The target is FlgN, a flagellar export chaperone, here from Bacillaceae. Its site is a long, mostly helical surface where hydrophobic side chains lie among polar and charged ones. The starting design is a 78-residue minibinder with two helices. All structures and binding outcomes here are computed predictions, with no experimental measurements behind them.

Target sequence: MSIQSIVAIMDKLCSLHESLYTLSKEKTDMLKEGDTQSLQTLLVKERKHIQAISQLDAEREKLVANWFQSKGIPTNEPTITTMLENIQSQEEKQQLEEVFERLLDVLAGLKQQEQLNQELTQQSLQFVELSLDMLQPSMKNMNYGKPNKSQADQGQKRSVFDSKA

Starting binder: MKDIEDFEKFLKISERLAELMEVLEDLEDFDGSTGEEYESLRERYEQLAEKFELFRVLIEHSFFIEESEFRLEIYLIK

The two are predicted to dock like this:
């Protein structure tokens, strides 16, 4: 198996991760705006990217393992990092290093963007929780203060957990 | 990291929203709503439920995308 085949598949992985990073930045805007409809559409695209990445990464893993086998180099860790330590051609080593560094760079950016998205999600969920805390005295007053509420009605409808979650 | 605490918090908030909806239904059933107080509470419920729906969608998809663990381990360990 050639180094060029591995470089080509790594380039495709980079392009898919760069597209995923763009989606992640769009996700941030949708979270800030509360745009649930666009978010659902974006998450479908995101899942398709993850599936394509998974398929390409499985192929990359096979190509790297086959490369070690073809060179007669025993290793317990047939990874890109180990492969770089064993490539004799400086030209081929540099080509693989460049695409690997590009991939690591986009992964770092994607990790940061997704961490921001998680933080925005947590802040918004906390807002809902705090808002419910502020409403709880009013909820209790409306339940207890109504003169027409009977015990039979209360017994039938007490705090039934809805399956909305 | 998979946040079990976040999922438990999500479930508790879902239960509290259901309790608020039940209060609104009880007020409607007994004709005990006030125009302003009932409408204010109903509007607040609708706002919170809509914002909560956004998070439900995210949480469902988050189980398919564990970004930091999945991506880093693919290239550094494998």
């Amino acid at each position: 198996m050639s180094i060029q085949s591995i470089v080509a598949i790594m380039d495709k992985l980079c392009s898919l991760h760069e597209s995923l990073y763009t989606l992640s930045k769009e996700k941030t805007d949708m979270l800030k705006e509360g745009d649930t409809q666009s978010l659902q559409t974006l998450l479908v695209k995101e899942r398709k990217h993850i599936q394509a990445i998974s398929q390409l990464d499985a192929e990359r893993e096979k190509l790297v393992a086959n490369w070690f086998q073809s060179k007669g180099i025993p290793t317990n860790e047939p990874t890109i990092t180990t492969m770089l330590e064993n490539i004799q051609s400086q030209e081929e080593k540099q080509q693989l290093e460049e695409v690997f560094e590009r991939l690591l760079d986009v992964l770092a950016g994607l990790k940061q963007q997704e961490q921001l998205n998680q933080e925005l999600t947590q802040q918004s969920l906390q807002f809902v929780e705090l808002s419910l805390d502020m409403l709880q005295p009013s909820m209790k007053n409306m339940n207890y203060g109504k003169p027409n509420k009977s015990q039979a009605d209360q017994g039938q409808k007490r705090s039934v957990f809805d399956s909305k979650a | 990291m998979k946040d079990i605490e976040d999922f438990e918090k999500f479930l508790k908030i879902s239960e509290r929203l259901a309790e608020l909806m039940e209060v609104l239904e009880d007020l409607e059933d007994f004709d005990g709503s006030t125009g302003e107080e009932y409408e204010s509470l109903r509007e607040r419920y609708e706002q919170l439920a809509e914002k909560f729906e956004l998070f439900r969608v995210l949480i469902e998809h988050s189980f398919f995308i564990e970004e930091s663990e999945f991506r880093l381990e693919i290239y550094l360990i494998k």

Each trial makes substitutions in the current lead, initially the starting design. They come in pairs, so neither can take sole credit or blame.

Trial 1 makes L17H and L20E in the binder's first helix, where the leucines rest on target L132 and M139, respectively. Against the current lead, the predicted advantage goes to the lead. Both new residues keep those partners, but the pose shifts. Polar side chains probably suit these hydrophobic neighbors less well.

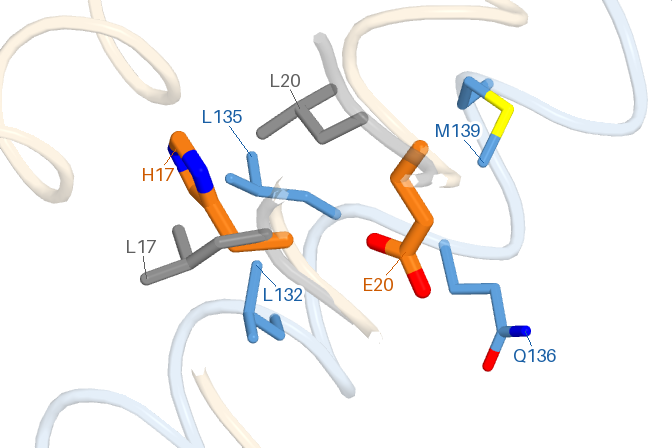
L17H and L20E near target L132, L135, Q136 and M139, with old side chains gray, new ones orange and target residues blue. The close-ups each come from a single predicted structure, whose polar contacts are dashed; only those that persist from model to model count as bonds in the text.

Trial 2 makes L58A and I77N. Binder L58, in the second helix, contacts target L31, L39 and T121, while I77, in the terminal loop, grazes target T79. Under these substitutions, predicted affinity moves sharply upward, and the variant becomes the current lead. In a shifted pose, A58 meets target L43 and N77 settles against T79. Binder L54 gains target Q40 and L43, and binder F55 gains target L39. The small alanine may let the helix seat differently, bringing its neighbors into play.

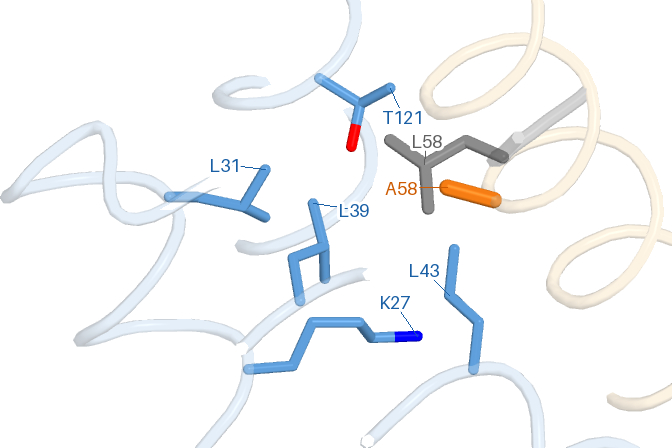
L58A with target K27, L31, L39, L43 and T121.

Trial 3 makes Y38W and K78P. Binder Y38 has no stable partner, and the terminal K78 leans on target L104. Once these are introduced, the design is predicted to be a much weaker binder. W38 reaches target M142, but P78 holds nothing, and the pose moves, undoing the new L54 and F55 contacts. Losing that seating probably outweighs the tryptophan's gain.

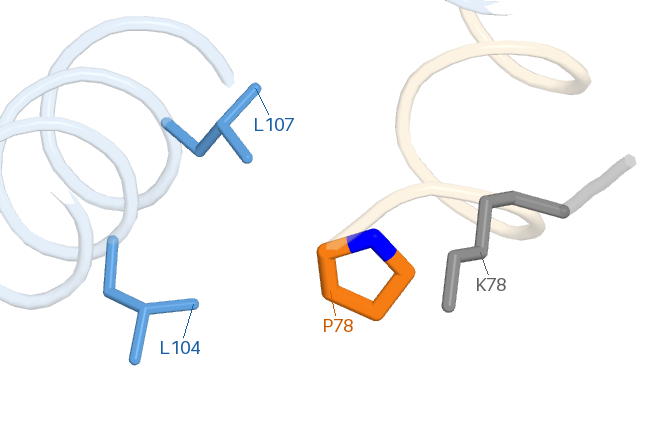
K78P with target L104 and L107, the old binder overlaid on the new pose.

Trial 4 makes E66D and L72I in the second helix. Binder E66 hydrogen-bonds to target Q118, and L72 contacts target D57 and L107. The variant is predicted to be strongly affinity-lowering. D66 loses the bond, I72 keeps only L107, and the same L54 and F55 contacts disappear as the binder shifts. Aspartate and isoleucine both favor helices less than the residues they replace, which may contribute.

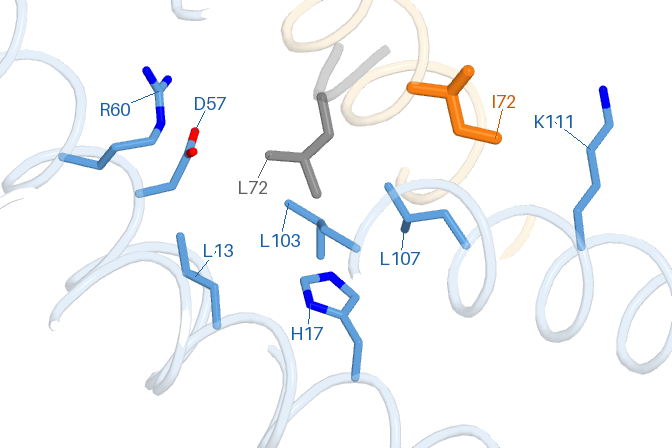
L72I with target L13, H17, D57, R60, L103, L107 and K111.

Trial 5 considers L41M and Y75L. Binder L41 touches target L135, while Y75 nestles among target M10, R60, V64, T79, I80 and M83. Relative to the current lead, predicted affinity is neither clearly raised nor lowered, so the lead stays. M41 adds target S138, M139 and M142. L75 gives up M10, V64 and M83 but retains a backbone hydrogen bond to I80. Gains and losses may cancel.

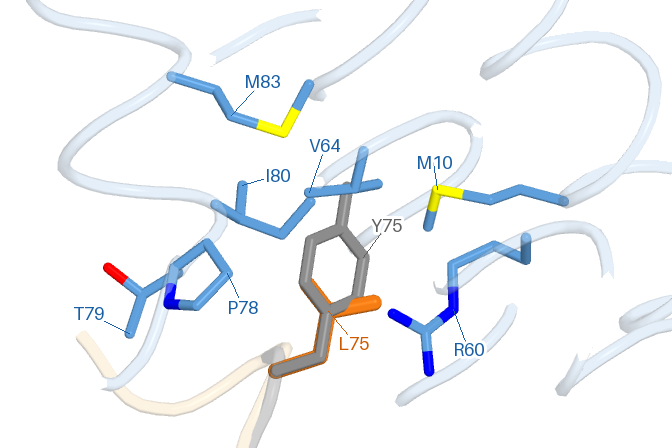
Y75L with target M10, R60, V64, P78, T79, I80 and M83.

Trial 6 makes K9N and Y38I. Binder K9 only brushes target Q122, Q126 and E129, and Y38 is unengaged. After the substitutions, computed affinity is about the same. N9 skims E129, and I38 reaches target M142. Both positions appear peripheral.

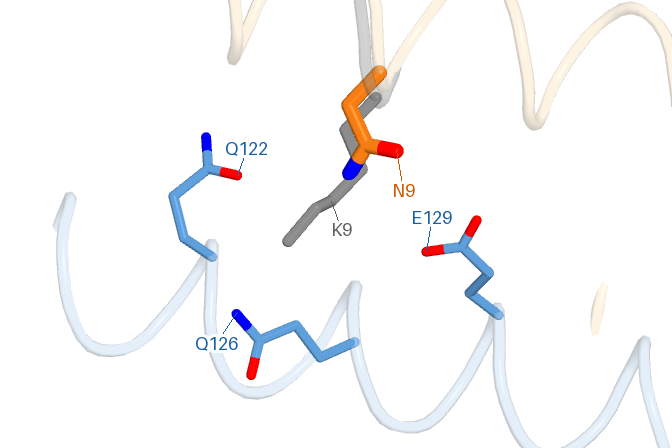
K9N with target Q122, Q126 and E129.

Trial 7 makes S40V and E50N in the second helix. Binder S40 has no lasting contact, and E50 just grazes target Q40. Against the current lead, predicted binding is roughly a tie. Neither new residue engages the target, so there was probably little to lose.

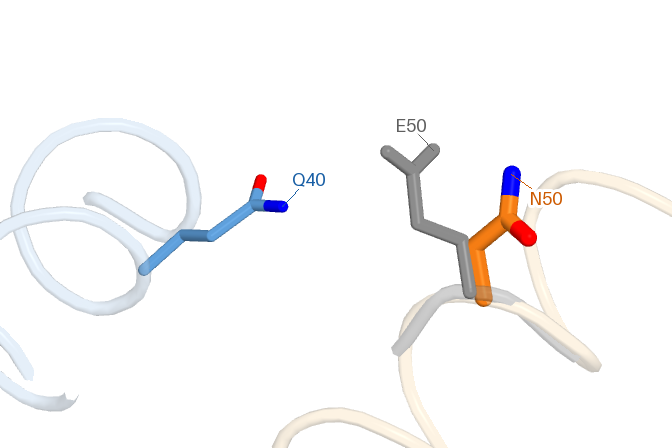
E50N with target Q40.

Trial 8 makes S62N and I65W. Binder S62 hydrogen-bonds to target E114 and touches Q118, while I65 fits among target L20, E46, I50, L110 and E114. Under this pair, modelled affinity moves steeply downward. N62 loses the hydrogen bond, W65 loses E46 and I50, and the shifted pose gives up the L54 and F55 seating. Larger side chains may not fit this closely surrounded stretch.

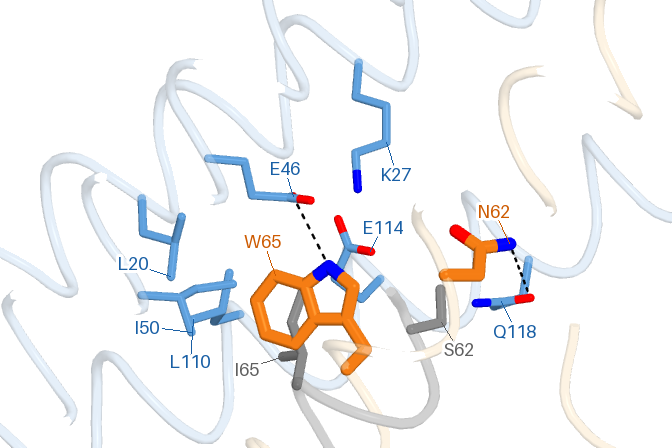
I65W and S62N with target L20, K27, E46, I50, L110, E114 and Q118.

Trial 9 makes D6E and R44I. Binder D6, in the first helix, touches target Q122, and R44, in the second, lies against target L135. With these introduced, the design becomes a far weaker binder in the prediction. E6 hydrogen-bonds to Q122 and I44 keeps L135, yet the L54 and F55 seating is lost again. The local contacts do not explain why.

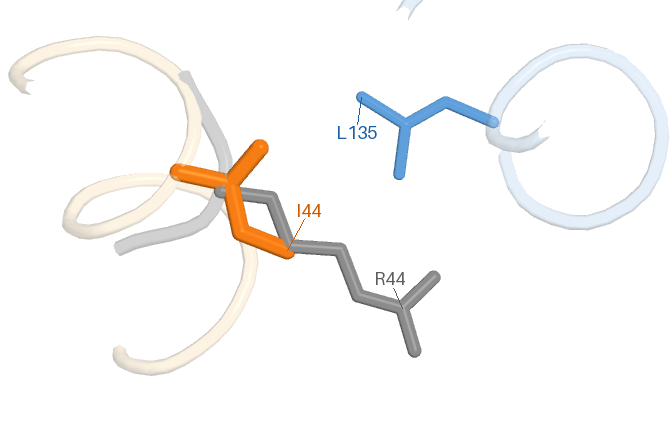
R44I with target L135, the old binder overlaid on the new pose.

Trial 10 makes K2R, in the opening loop, and E66F. Both original binder residues hydrogen-bond to target Q118. The variant is predicted to be roughly affinity-preserving. Both bonds vanish, and F66 lies against target E114 and Q115 instead. These bonds look dispensable, so losing the one from E66 is unlikely to explain trial 4 alone.

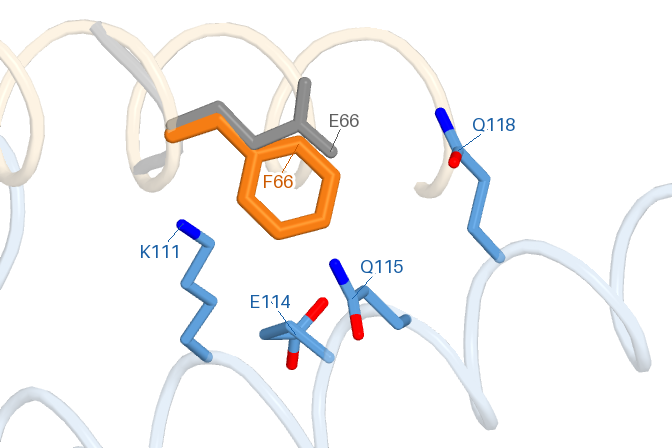
E66F with target K111, E114, Q115 and Q118.

Trial 11 considers G35Y, in the loop between the helices, and E60P, in the second helix. Neither binder position has a consistent target partner. Relative to the current lead, expected affinity is greatly lowered. The new residues find no partners either, but the pose changes and the L54 and F55 seating goes. Proline lacks the backbone hydrogen a helix needs, and glycine often enables turns, so either substitution could distort the binder.

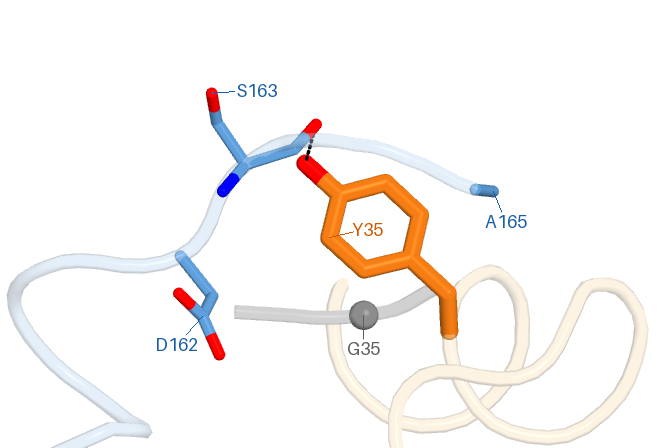
G35Y with target D162, S163 and A165, the old binder overlaid on the new pose.

Trial 12 makes K9Q and I13R. Binder K9 makes only glancing contacts, whereas I13 rests on target L125 and E129. Afterward, predicted affinity is lower. Q9 is unengaged, while R13 keeps both partners, forms a salt bridge with E129 and hydrogen-bonds to target Q122. However, the pose shifts, separating binder R16 from target L132 and binder L20 from target M139. The added polar bonds apparently cannot repay the disturbed packing.

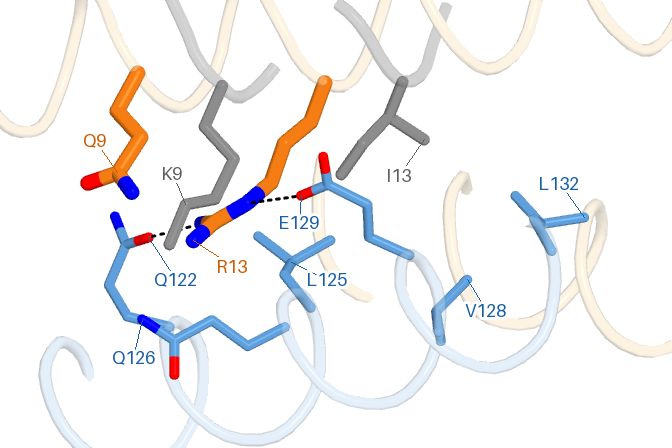
I13R and K9Q with target Q122, L125, Q126, V128, E129 and L132.

Trial 13 makes L41M and L48V. Binder L41 touches target L135, and L48 lies across target V128, S131 and L132. In predicted binding, the current lead has a large advantage. M41 trades L135 for S138 and M142, and V48 loses S131. As the pose moves, binder F52 leaves target L125, and binder L54 leaves target L39 and Q40. Since L41M was tolerated in trial 5, the shorter valine is the likelier cause, though it is never tested alone.

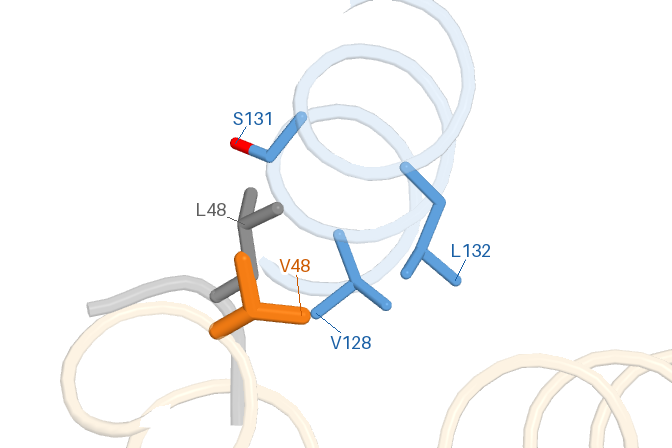
L48V with target V128, S131 and L132, the old binder overlaid on the new pose.

Trial 14 makes L41V and R71H in the second helix. Binder L41 contacts target L135, and R71 scarcely reaches target D57. Under these substitutions, computed affinity drops a long way. V41 exchanges L135 for M142, H71 is unengaged, and the L54 and F55 seating is lost. Valine's short reach and weaker helix preference may matter here too.

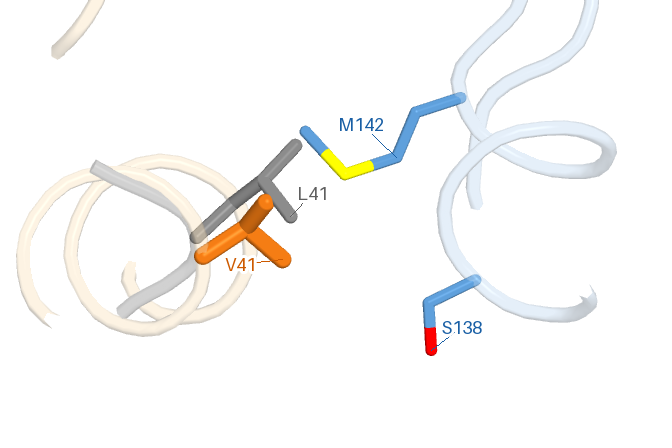
L41V with target S138 and M142, the old binder overlaid on the new pose.

Trial 15 makes R16K and E69T. Binder R16 touches target L132, hydrogen-bonds to its backbone and forms a salt bridge with D133. Binder E69 leans on target K111. Once the pair is introduced, the design is predicted to be a tighter binder, and it becomes the current lead. K16 loses the backbone bond but pairs with both E129 and D133, while T69 meets target L107. A positive charge between acidic residues and threonine's methyl group beside a leucine could both help.

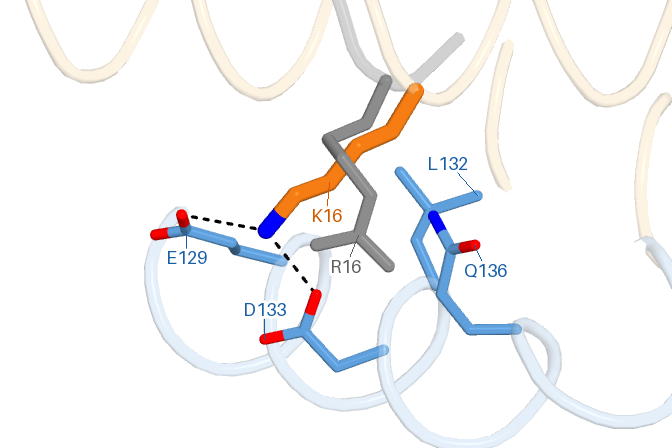
R16K with target E129, L132, D133 and Q136.

Trial 16 makes V57T and H61N. Both original binder residues touch target L43, and H61 also contacts E46, R47 and I50, hydrogen-bonding to E46. The variant is predicted to leave affinity about unchanged. T57 keeps L43, and N61 hydrogen-bonds to E46, R47 and the L43 backbone. The extra bonds may merely replace lost packing.

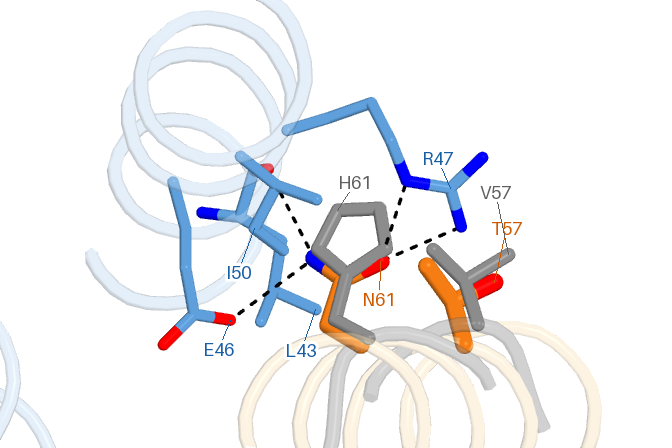
H61N and V57T with target L43, E46, R47 and I50.

Trial 17 considers F30D and E73I. Binder F30, in the first helix, has no steady partner, and E73 forms a salt bridge with target K111. Relative to the current lead, modelled affinity hardly changes. D30 brushes target K146 and P147, while I73 turns to target L104 and L107. Hydrophobic contact seems able to stand in for the salt bridge.

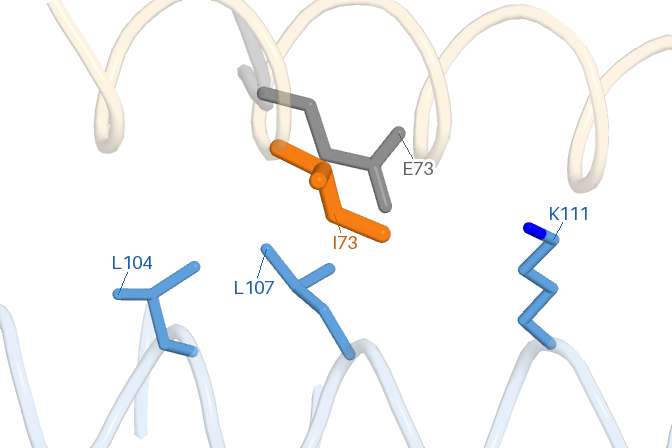
E73I with target L104, L107 and K111.

Trial 18 makes K9R and L27N in the first helix. In the current lead, K9 hydrogen-bonds to target Q122, and L27 touches target M142. After the substitutions, predicted affinity is much the same. R9 keeps its bond and adds target L125 and Q126, while N27 keeps M142 and hydrogen-bonds to target N143. These additions may be too exposed to count for much.

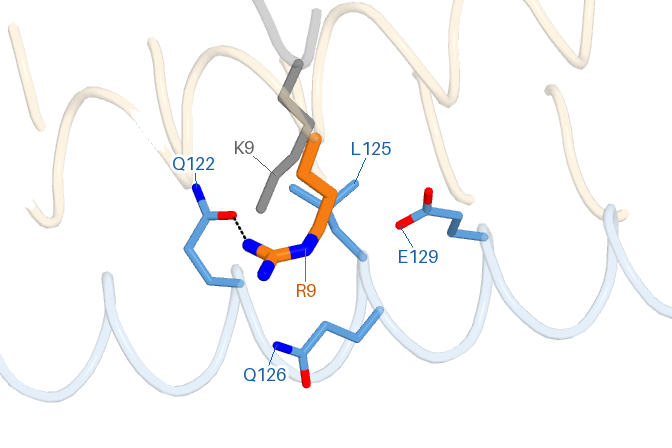
K9R with target Q122, L125, Q126 and E129.

The best design is the trial 15 variant, carrying L58A, I77N, R16K and E69T. It has a confidently modelled interface and is predicted to bind far better than the start.

Final binder: MKDIEDFEKFLKISEKLAELMEVLEDLEDFDGSTGEEYESLRERYEQLAEKFELFRVAIEHSFFIEESTFRLEIYLNK

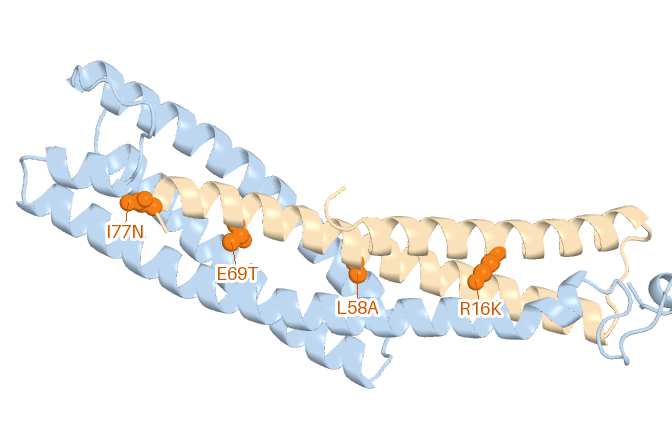
The final complex, with the target pale blue, the binder pale orange and side chains that differ from the start as orange spheres.

For this target, the predictions favor a well-seated second helix, with binder L54 and F55 on the hydrophobic patch around target L39 and L43, and a small residue at binder position 58. Every large predicted loss disturbs that seating. They also favor keeping binder L48 against target V128 and L132, S62 beside target E114, I65 between target I50 and L110, and L72 and L76 on the hydrophobic stretch from target F100 to L107. Binder T69 and N77 accompany the gains, though their separate contributions are unknown.

On the first helix, the predictions favor hydrophobic residues at binder positions 13, 17 and 20, facing target L125, L132 and M139, and a lysine at 16 between target E129 and D133. Binder positions 9, 40, 50, 57, 61 and 73 accept some variation. The paired results argue against proline within the second helix, extra bulk at 62 and 65, valine at 41 or 48, and polar bonds gained at the expense of hydrophobic packing.